# Changing an antibody Fv against Gypsy retrotransposon integrase-like protein 1

The target was Gypsy retrotransposon integrase-like protein 1 from Plakobranchidae, possibly a single domain of it.

Target sequence: MVPRVPLEKVPLVDFPFKRVALDIVGPINPPSEAGHRFILTLIDYATRYAEAVPLRKIDTETVAEALVDIYSRLGVPEEVLSDQGTQFMSDCMKEVCRLLGIK

Starting antibody Fv: VH: QVKLVESGGGVVQPGRSLRLSCEASGFNSIIYYDHWVRQAPGKGLEWVAVILNIDGGTYYADSVKGRFTISRDNSKNTVFMQMDSLRAEDTAVYYCHRIEYRRNSQLYYWGQGTLVTVSS VL: DIQMTQSPSTLSASVGDRVTITCRASQSISNDLAWYQQKAGKAPKLLIYKASTLYSGVPSRFSGSGSETDFTLTISSLQPDDVATYYCQQNDDTPWTFGQGTKVEIK

The two are predicted to dock like this:
């Protein structure tokens, strides 16, 4: 008699917040009471969890600070997908790394 | 898809109160503004109030400040307008109106309206 | 408050006519202007937003133009279905204000 050995389970699921989609929505009217006219959205591909951060403007510094706020709570993703311009996103990522002190 | 249904209209005497409700269904956007817009019989449209879902901020027309309060119950996906100290000039059809903000577009939704009549 | 002045108040034209409705803001509103159509007993229906962007599902005979303070809604060829009251609305600053309306009729 040959004993039966159970098959190993293979993990198929990405970690939460490994791959995210990033978009900027706006301008919104009226602005918020604090003057925000745009909203940065971040959606996790694995969980479909969404973040929304109000922005006063869409420049590198403002977007980077919003991303740092999200990443400090949820972790830094391995991949960011965005339809924003490649140079703009590169500049934002450089500023994020500077603010978090990482490479 | 979003469907907006207003309720709570009726006939009341001046100085009394009413509470309007706007129930949203089929909605899954994370960024939207809810408005009340009114139209007196035979007259034009008048914007009344807005509430922002992102921070709960509110804005009012001068004609209703201090008397009307817009609010939300997110658990019921419902917008309210508490109307206090009602006056004859508040007689109107009240429309619930939502603007959804999407990445490259804005989507506009209107309810069918609810009639408020303020008369002695 | 930003005042919105529409002209004319009433317009009567024949089927096929080019119809023009104007809207003037009391101060610059950039391109933060919407045009609505309202038929009797119905809720308003958006035609144009951001002064010139045609809303999805609106016939291409409708167009909007203008910026800052002077805006125009044009119906290139009036149809019977276009009998309605038309409103402009600024959404640049609160309170959001509507024009007084333009009633369009067919002769």
């Amino acid at each position: 008699m040959v004993p039966r050995v159970p098959l190993e389970k293979v993990p198929l699921v990405d970690f939460p917040f490994k791959r995210v989609a990033l978009d900027i929505v706006g301008p919104i009217n009226p602005p918020s009471e604090a003057g925000h006219r745009f909203i940065l959205t971040l959606i996790d591909y694995a969980t479909r969890y969404a973040e929304a951060v109000p922005l006063r403007k869409i420049d590198t510094e403002t977007v980077a600070e919003a991303l740092v706020d999200i990443y400090s709570r949820l972790g830094v993703p391995e991949e960011v997908l965005s339809d924003q311009g490649t140079q703009f996103m590169s500049d934002c990522m450089k500023e994020v790394c500077r603010l978090l002190g990482i490479k | 898809q979003v469907k907006l249904v207003e309720s709570g209209g009726g006939v009341v005497q001046p100085g009394r109160s009413l509470r309007l409700s706007c129930e949203a269904s089929g909605f899954n956007s994370i960024i939207y503004y809810d408005h009340w817009v009114r139209q007196a019989p035979g007259k034009g449209l008048e914007w009344v109030a807005v509430i922002l879902n992102i921070d709960g901020g509110t804005y009012y027309a001068d004609s209703v400040k201090g008397r009307f309060t817009i609010s939300r119950d997110n658990s019921k996906n419902t917008v309210f307008m508490q109307m206090d100290s009602l006056r004859a000039e508040d007689t109107a059809v009240y429309y619930c109106h939502r603007i959804e903000y999407r990445r490259n577009s804005q989507l506009y939704y209107w309810g069918q309206g609810t009639l408020v009549t303020v008369s002695s | 408050d930003i005042q919105m002045t529409q002209s004319p108040s009433t317009l009567s034209a024949s089927v096929g006519d080019r119809v023009t409705i104007t809207c003037r803001a009391s101060q610059s509103i950039s391109n933060d202007l919407a045009w609505y159509q309202q038929k009797a007993g119905k809720a308003p229906k958006l035609l144009i937003y951001k002064a010139s962007t045609l809303y999805s599902g609106v016939p291409s005979r409708f167009s909007g133009s203008g910026s800052e303070t002077d805006f125009t809604l044009t119906i290139s060829s009036l149809q019977p279905d276009d009998v309605a009251t038309y409103y402009c609305q600024q959404n640049d600053d609160t309170p959001w204000t509507f024009g007084q309306g333009t009633k369009v009729e067919i002769k």

Residues are numbered sequentially along each chain. Antibody residues are marked heavy or light, and all others belong to the target. Every structure and outcome here came from computational prediction, not from measurement.

The site combined a largely hydrophobic strand surface (V25, I39, T41, I43, A50, A52 and P54), a loop from G26 to E33, and the acidic D23 and D83. At the start, heavy I30, I31 and I54 covered the strands, while heavy R103 formed salt bridges with both aspartates. Heavy Y33, L52, Y59 and Y101 and light T94 and W96 surrounded the loop. Each variant was made from, and compared with, the best design so far, called the baseline.

## 1. Heavy Y101->W

Heavy Y101->W left predicted binding essentially unchanged. In CDR-H3, the tyrosine had rested against I28 and hydrogen-bonded to the N29 backbone. Tryptophan gave up that bond but lay against both residues, and heavy D55 gained contact with S32. Broader packing may have offset the lost bond. The starting design remained the baseline.

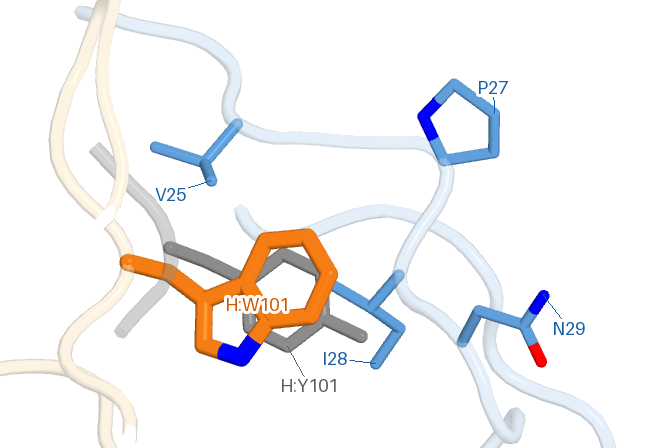
Heavy Y101->W near target V25, P27, I28 and N29, with the old side chain gray, the new one orange and target residues blue. Only one of the repeated predictions is pictured each time, with dashes for its possible hydrogen bonds; only those that persist from model to model count as bonds in the text.

## 2. Heavy S29->G and T58->H

With heavy S29->G and T58->H, the variant outperformed the baseline in silico, and both changes were kept. Heavy position 29, in CDR-H1, had no consistent target contact before or after, and heavy 58, in CDR-H2, only grazed E33. Nearby, heavy D55 came to rest against S32 and E33. The benefit may have been indirect, and neither change can be credited alone.

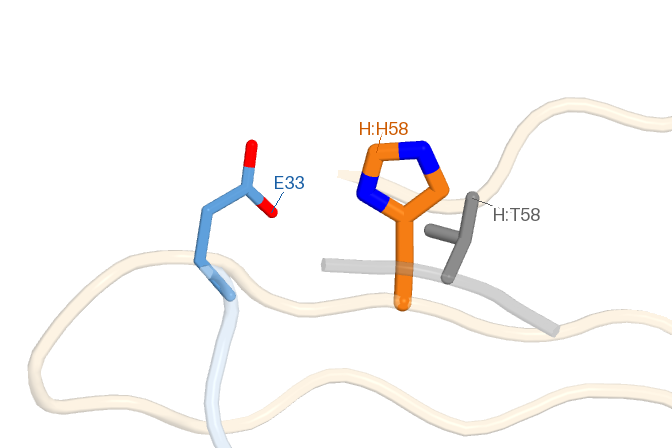
Heavy T58->H beside target E33.

## 3. Heavy I31->Y, R102->K and R103->N, light D32->G

Combining heavy I31->Y, R102->K and R103->N with light D32->G gave a far poorer predicted binder, which was discarded. It could not be placed reliably on the target. Heavy I31 had covered V25, I39 and T41, and heavy R103 had paired with D23 and D83, whereas heavy R102 and light D32 made only glancing contact. Crowding by tyrosine and loss of the salt bridges are both plausible causes.

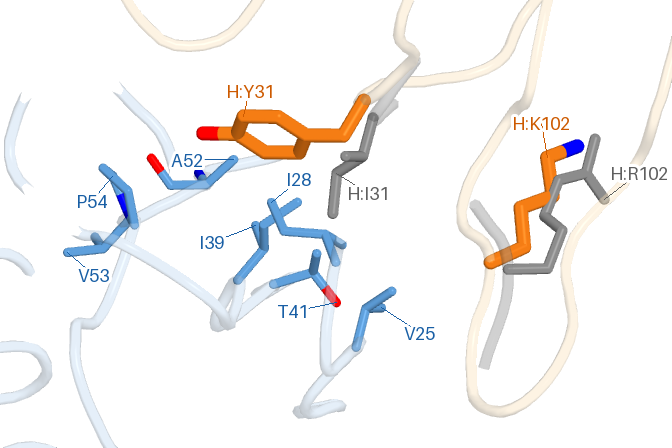
Heavy I31->Y and R102->K, with target V25, I28, I39, T41 and neighbors.

## 4. Heavy Y101->F

Predicted binding fell sharply with heavy Y101->F, and the baseline stood. No dependable binding geometry emerged. Phenylalanine lacks the hydroxyl available to bond with the N29 backbone, but tryptophan had managed without that bond. Perhaps this position needed either a polar group or a larger ring, and phenylalanine offered neither.

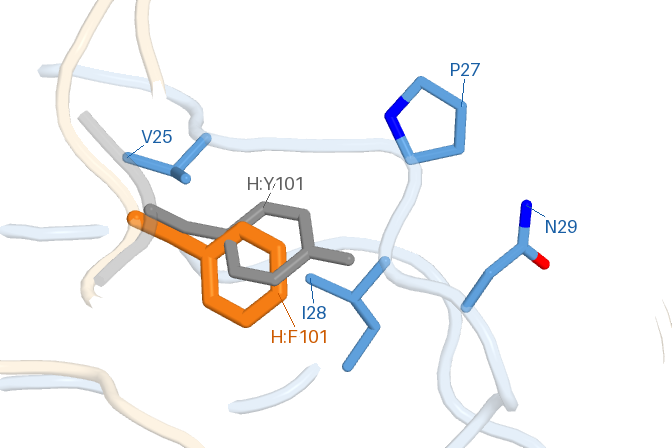
Heavy Y101->F near target V25, P27, I28 and N29.

## 5. Heavy G57->I

The heavy G57->I variant was expected to be a weaker binder and was dropped. Where glycine had scarcely reached E33, isoleucine pressed against S32 and E33. However, heavy Y59 lost its hydrogen bond to the P31 backbone, heavy V50 left P30, and heavy D55 sat near the like-charged E33. The added bulk probably disturbed how CDR-H2 met the loop.

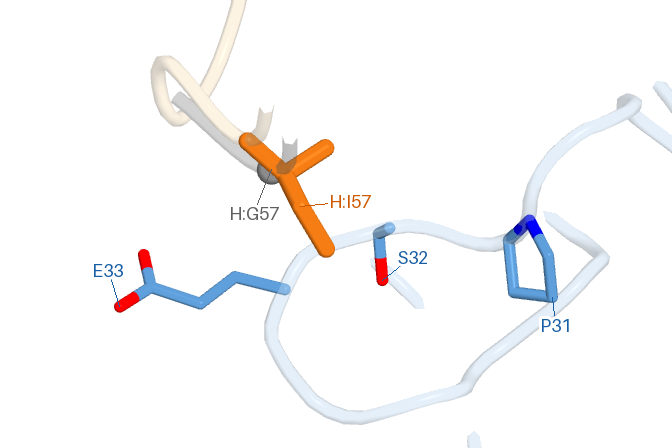
Heavy G57->I beside target P31, S32 and E33.

## 6. Heavy Y33->F

Heavy Y33->F underperformed in silico and was not kept. The ring still lay against I28, N29 and P30, but the hydrogen bond to the P30 backbone disappeared, as did heavy D55's contact with E33. Since the ring's packing survived, this CDR-H1 position seemed to need a hydrogen-bond donor as well.

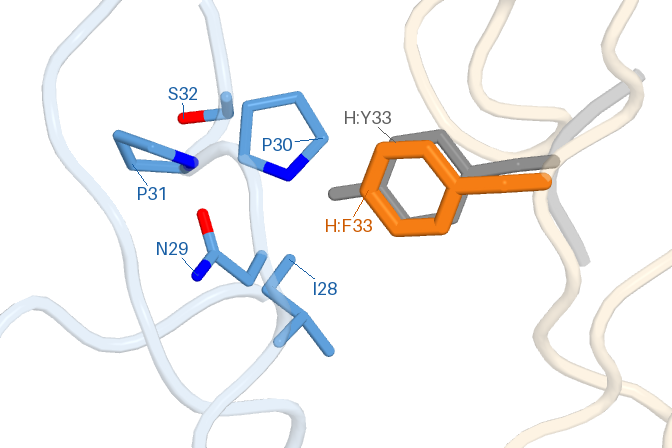
Heavy Y33->F along target I28 to S32.

## 7. Light W96->Y

Light W96->Y made no appreciable difference to predicted binding, so tryptophan stayed. Both CDR-L3 rings lay against N29 and P30. Tyrosine added a hydrogen bond to N29, while heavy I54 lost contact with I39. Either aromatic appeared adequate, and the extra bond brought no net gain.

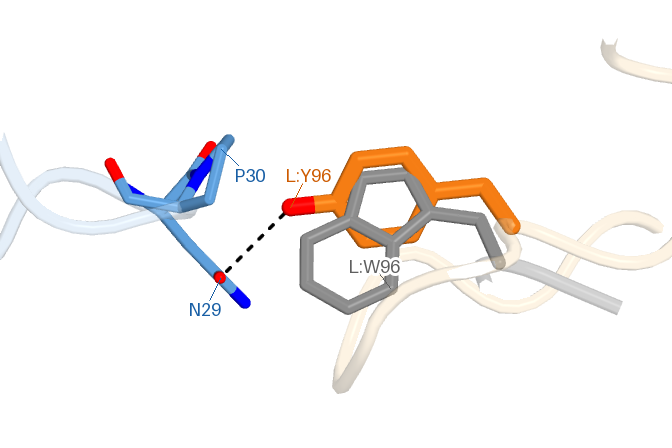
Light W96->Y with target N29 and P30.

## 8. Heavy Y101->W

Made on the baseline carrying heavy G29 and H58, heavy Y101->W improved predicted binding and was adopted. As in variant 1, it exchanged the N29 backbone bond for packing across I28 and N29. This time heavy D55 also gained a hydrogen bond to S32. The different outcome suggests that a change's value can depend on the rest of the design.

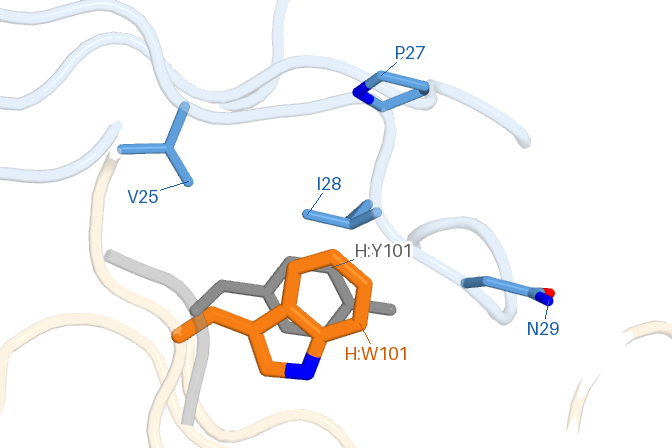
Heavy Y101->W among target V25, P27, I28 and N29.

## 9. Heavy Y33->H

Predicted binding was about the same after heavy Y33->H, and the baseline was retained. Histidine kept the packing against I28 and P30 and bonded to the backbone of N29 instead of P30. Light D92 lost its backbone hydrogen bond to N29. Unlike phenylalanine, histidine can donate a hydrogen bond, which may explain why it was tolerated.

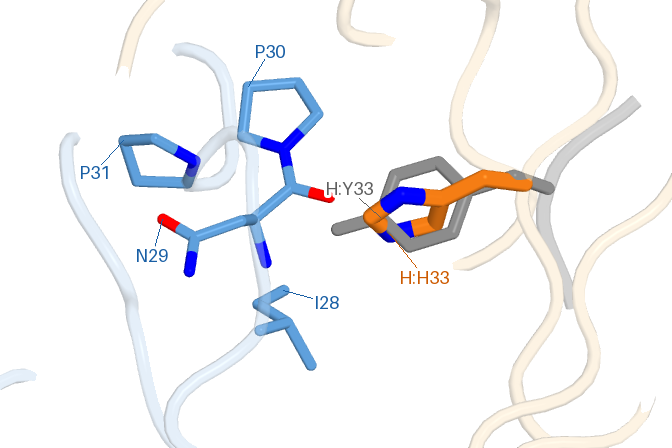
Heavy Y33->H along target I28 to P31.

## 10. Heavy L52->N, light W96->T

Together, heavy L52->N and light W96->T produced a poorer predicted binder and were set aside. Leucine had rested on S32, but asparagine only brushed S32 and E33. Threonine lost tryptophan's hold on N29 and P30. Although heavy I54 gained S32, heavy I30 left I43 and heavy I31 left V25 and T41. Reduced packing at the loop may have loosened the whole interface.

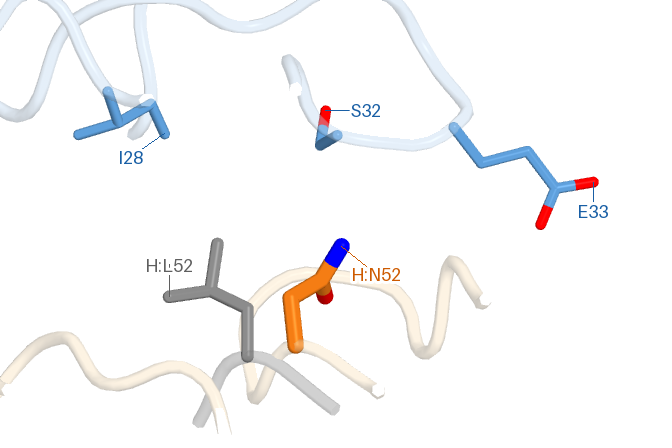
Heavy L52->N near target I28, S32 and E33.

## 11. Heavy I30->L, Y33->W and D55->N, light D92->Y

The variant with heavy I30->L, Y33->W and D55->N plus light D92->Y underperformed badly in silico and was rejected. Its position on the target was uncertain. Previously, heavy I30 had covered I43 and A50, heavy Y33 had bonded to P30, heavy D55 to S32 and E33, and light D92 to N29. With so much altered, no single cause could be identified.

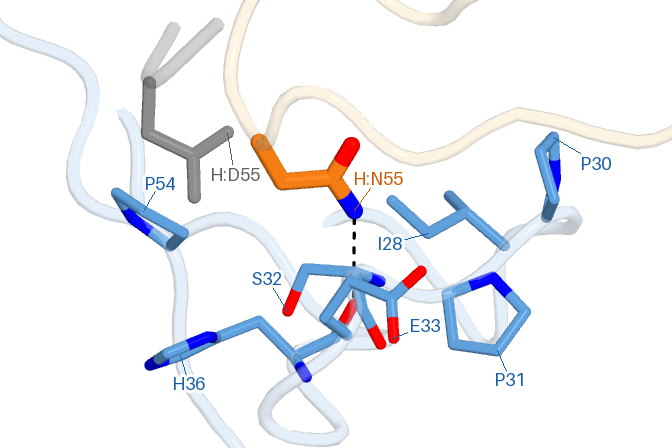
Heavy D55->N near target S32, E33 and surrounding residues.

## 12. Heavy Y59->L

Heavy Y59->L was expected to bind far more weakly and was not carried forward. The prediction settled on no clear complex. The CDR-H2 tyrosine had lain against P30 and hydrogen-bonded to the P31 backbone. Aromatic rings pack well on proline, and leucine supplies neither a ring nor a donor, so either loss could have mattered.

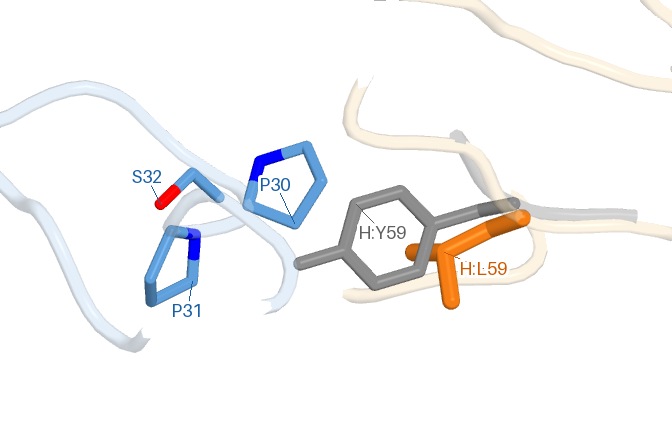
Heavy Y59->L beside target P30, P31 and S32.

## 13. Heavy I31->Q

Heavy I31->Q greatly reduced predicted binding, leaving the baseline in place. No trustworthy arrangement was found. Isoleucine had sat on V25, I39 and T41, a mostly nonpolar patch. Glutamine is longer and polar, and burying its amide there would probably cost hydration without providing enough bonding partners.

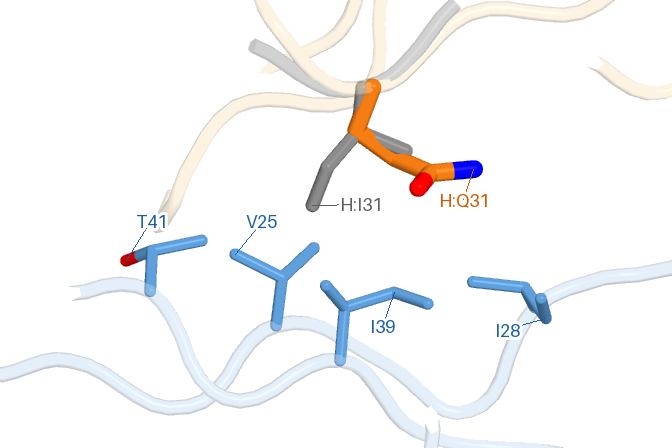
Heavy I31->Q with target V25, I28, I39 and T41.

## 14. Heavy G57->K and W101->F

Pairing heavy G57->K with W101->F made a much poorer predicted binder, and neither change was kept. Its binding mode was unresolved. Lysine might have complemented E33, but bulk at heavy 57 and phenylalanine at heavy 101 had each been unfavorable separately. Either could have been responsible.

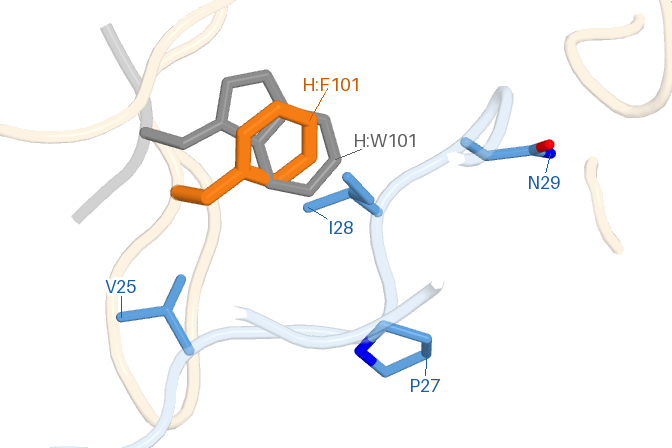
Heavy W101->F near target V25, P27, I28 and N29.

## 15. Heavy Y33->H, V50->W and Y108->H, light N91->T

Heavy Y33->H, V50->W and Y108->H with light N91->T outperformed the baseline in silico and replaced it. Heavy H33 kept contact with I28 and the bond to the P30 backbone. Heavy W50 lay against P30, which valine had hardly reached. Light T91 preserved a backbone bond to N29, and heavy 108 had no steady contact in either form.

Elsewhere, heavy L52 gained I28 and heavy R102 made a backbone-to-backbone bond with G26. Heavy I54 left P54, and heavy D55 left S32 and sat close to the negative charge of E33. Better coverage of P30 is an appealing explanation, but heavy V50->W was never tested alone.

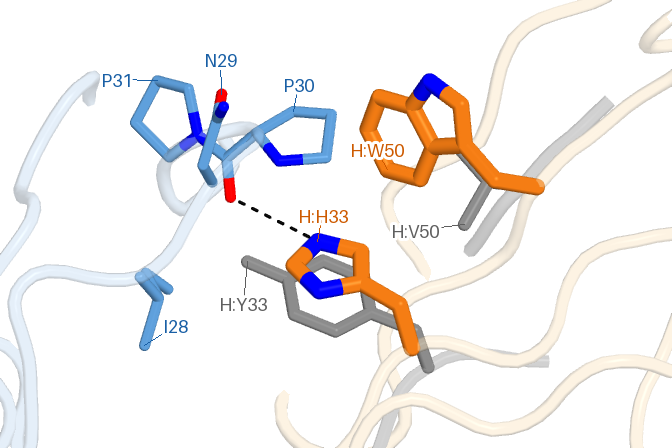
Heavy Y33->H and V50->W around target I28 to P31.

## 16. Heavy I31->V

Heavy I31->V yielded a better predicted binder and became the baseline. Valine kept V25 and I39 but no longer reached T41. It retains isoleucine's branched, nonpolar character with one carbon fewer and may have fitted more easily, though the contacts alone do not explain the gain.

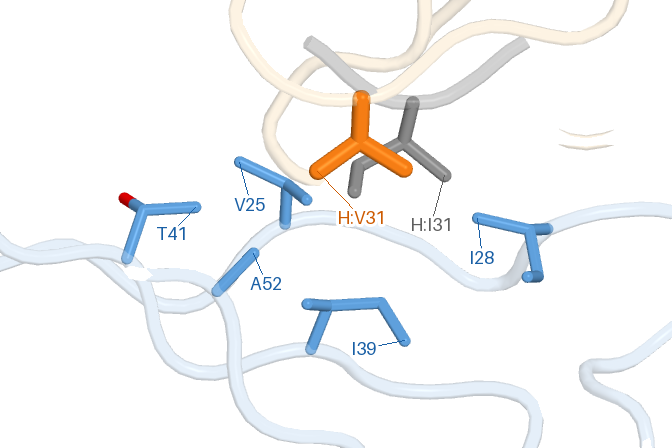
Heavy I31->V with target V25, I28, I39, T41 and A52.

## 17. Heavy D55->T

After heavy D55->T, predicted binding was severely reduced, so aspartate stayed. The variant had no reliable placement. Aspartate had lain against E33 and hydrogen-bonded to its backbone, despite their like charges. That bond, or aspartate's influence on the shape of CDR-H2, may have outweighed the repulsion.

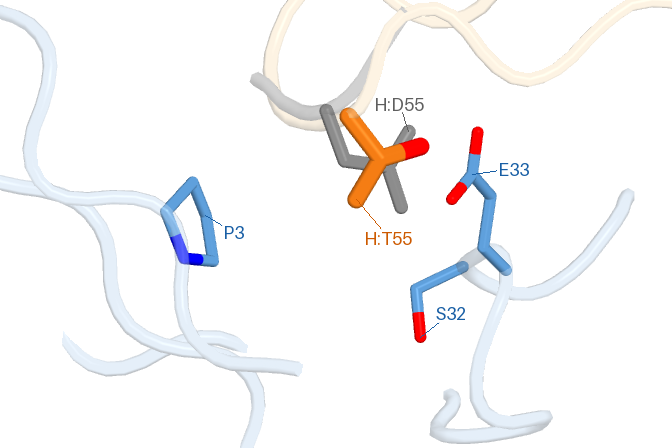
Heavy D55->T, laid onto the earlier design's pose, with target P3, S32 and E33.

## 18. Heavy I30->D and W101->Y

With heavy I30->D and W101->Y, the variant was expected to be a much weaker binder and was discarded. Aspartate kept none of isoleucine's contacts with T41, I43 and A50. Tyrosine lay against P27 and I28 and restored the N29 backbone bond, while heavy I54 lost A52 and heavy D55 lost its packing against E33. Charge on the hydrophobic strands is the likelier cause, since tyrosine had served earlier, but the changes were not separated here.

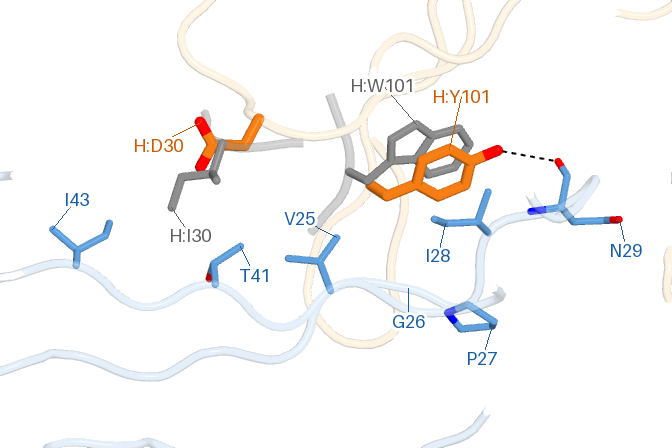
Heavy W101->Y and I30->D, with target V25 to N29, T41 and I43.

## What this target wants from a binder

Variant 16 was the best design overall, a far better predicted binder than the start, with a confidently modelled interface. It carried heavy S29->G, I31->V, Y33->H, V50->W, T58->H, Y101->W and Y108->H, and light N91->T.

Final antibody Fv: VH: QVKLVESGGGVVQPGRSLRLSCEASGFNGIVYHDHWVRQAPGKGLEWVAWILNIDGGHYYADSVKGRFTISRDNSKNTVFMQMDSLRAEDTAVYYCHRIEWRRNSQLHYWGQGTLVTVSS VL: DIQMTQSPSTLSASVGDRVTITCRASQSISNDLAWYQQKAGKAPKLLIYKASTLYSGVPSRFSGSGSETDFTLTISSLQPDDVATYYCQQTDDTPWTFGQGTKVEIK

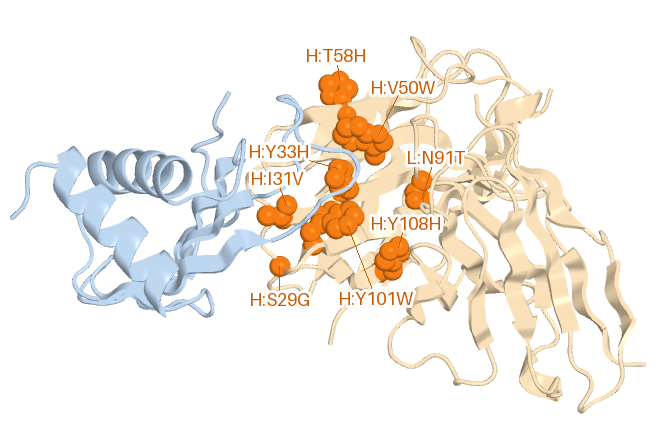
The whole final complex, with the target pale blue, the binder pale orange and side chains that differ from the start as orange spheres.

On the strands, the predictions favor branched hydrophobic side chains: heavy I30 over T41, I43 and A50, the compact heavy V31 over V25 and I39, and heavy I54 over I39 and A52.

Around I28 to P30, they favor rings: tryptophan at heavy 101, hydrogen-bonding histidine or tyrosine at heavy 33, and tryptophan or tyrosine at light 96. Heavy W50 and L52 added packing there. They also favor keeping heavy D55 and G57 beside E33, and heavy Y59, although it was not among the final design's main contacts. Backbone bonds from heavy R102 and N104 to G26 and from light T91 to N29, with the heavy R103 salt bridge to D23, completed the interface, but none was tested alone.

The predictions argue against phenylalanine at heavy 33 or 101, glutamine at heavy 31, threonine at heavy 55, bulk at heavy 57 and leucine at heavy 59. Less directly, they discourage charge at heavy 30 and stripping away the side chains that enclose the target loop.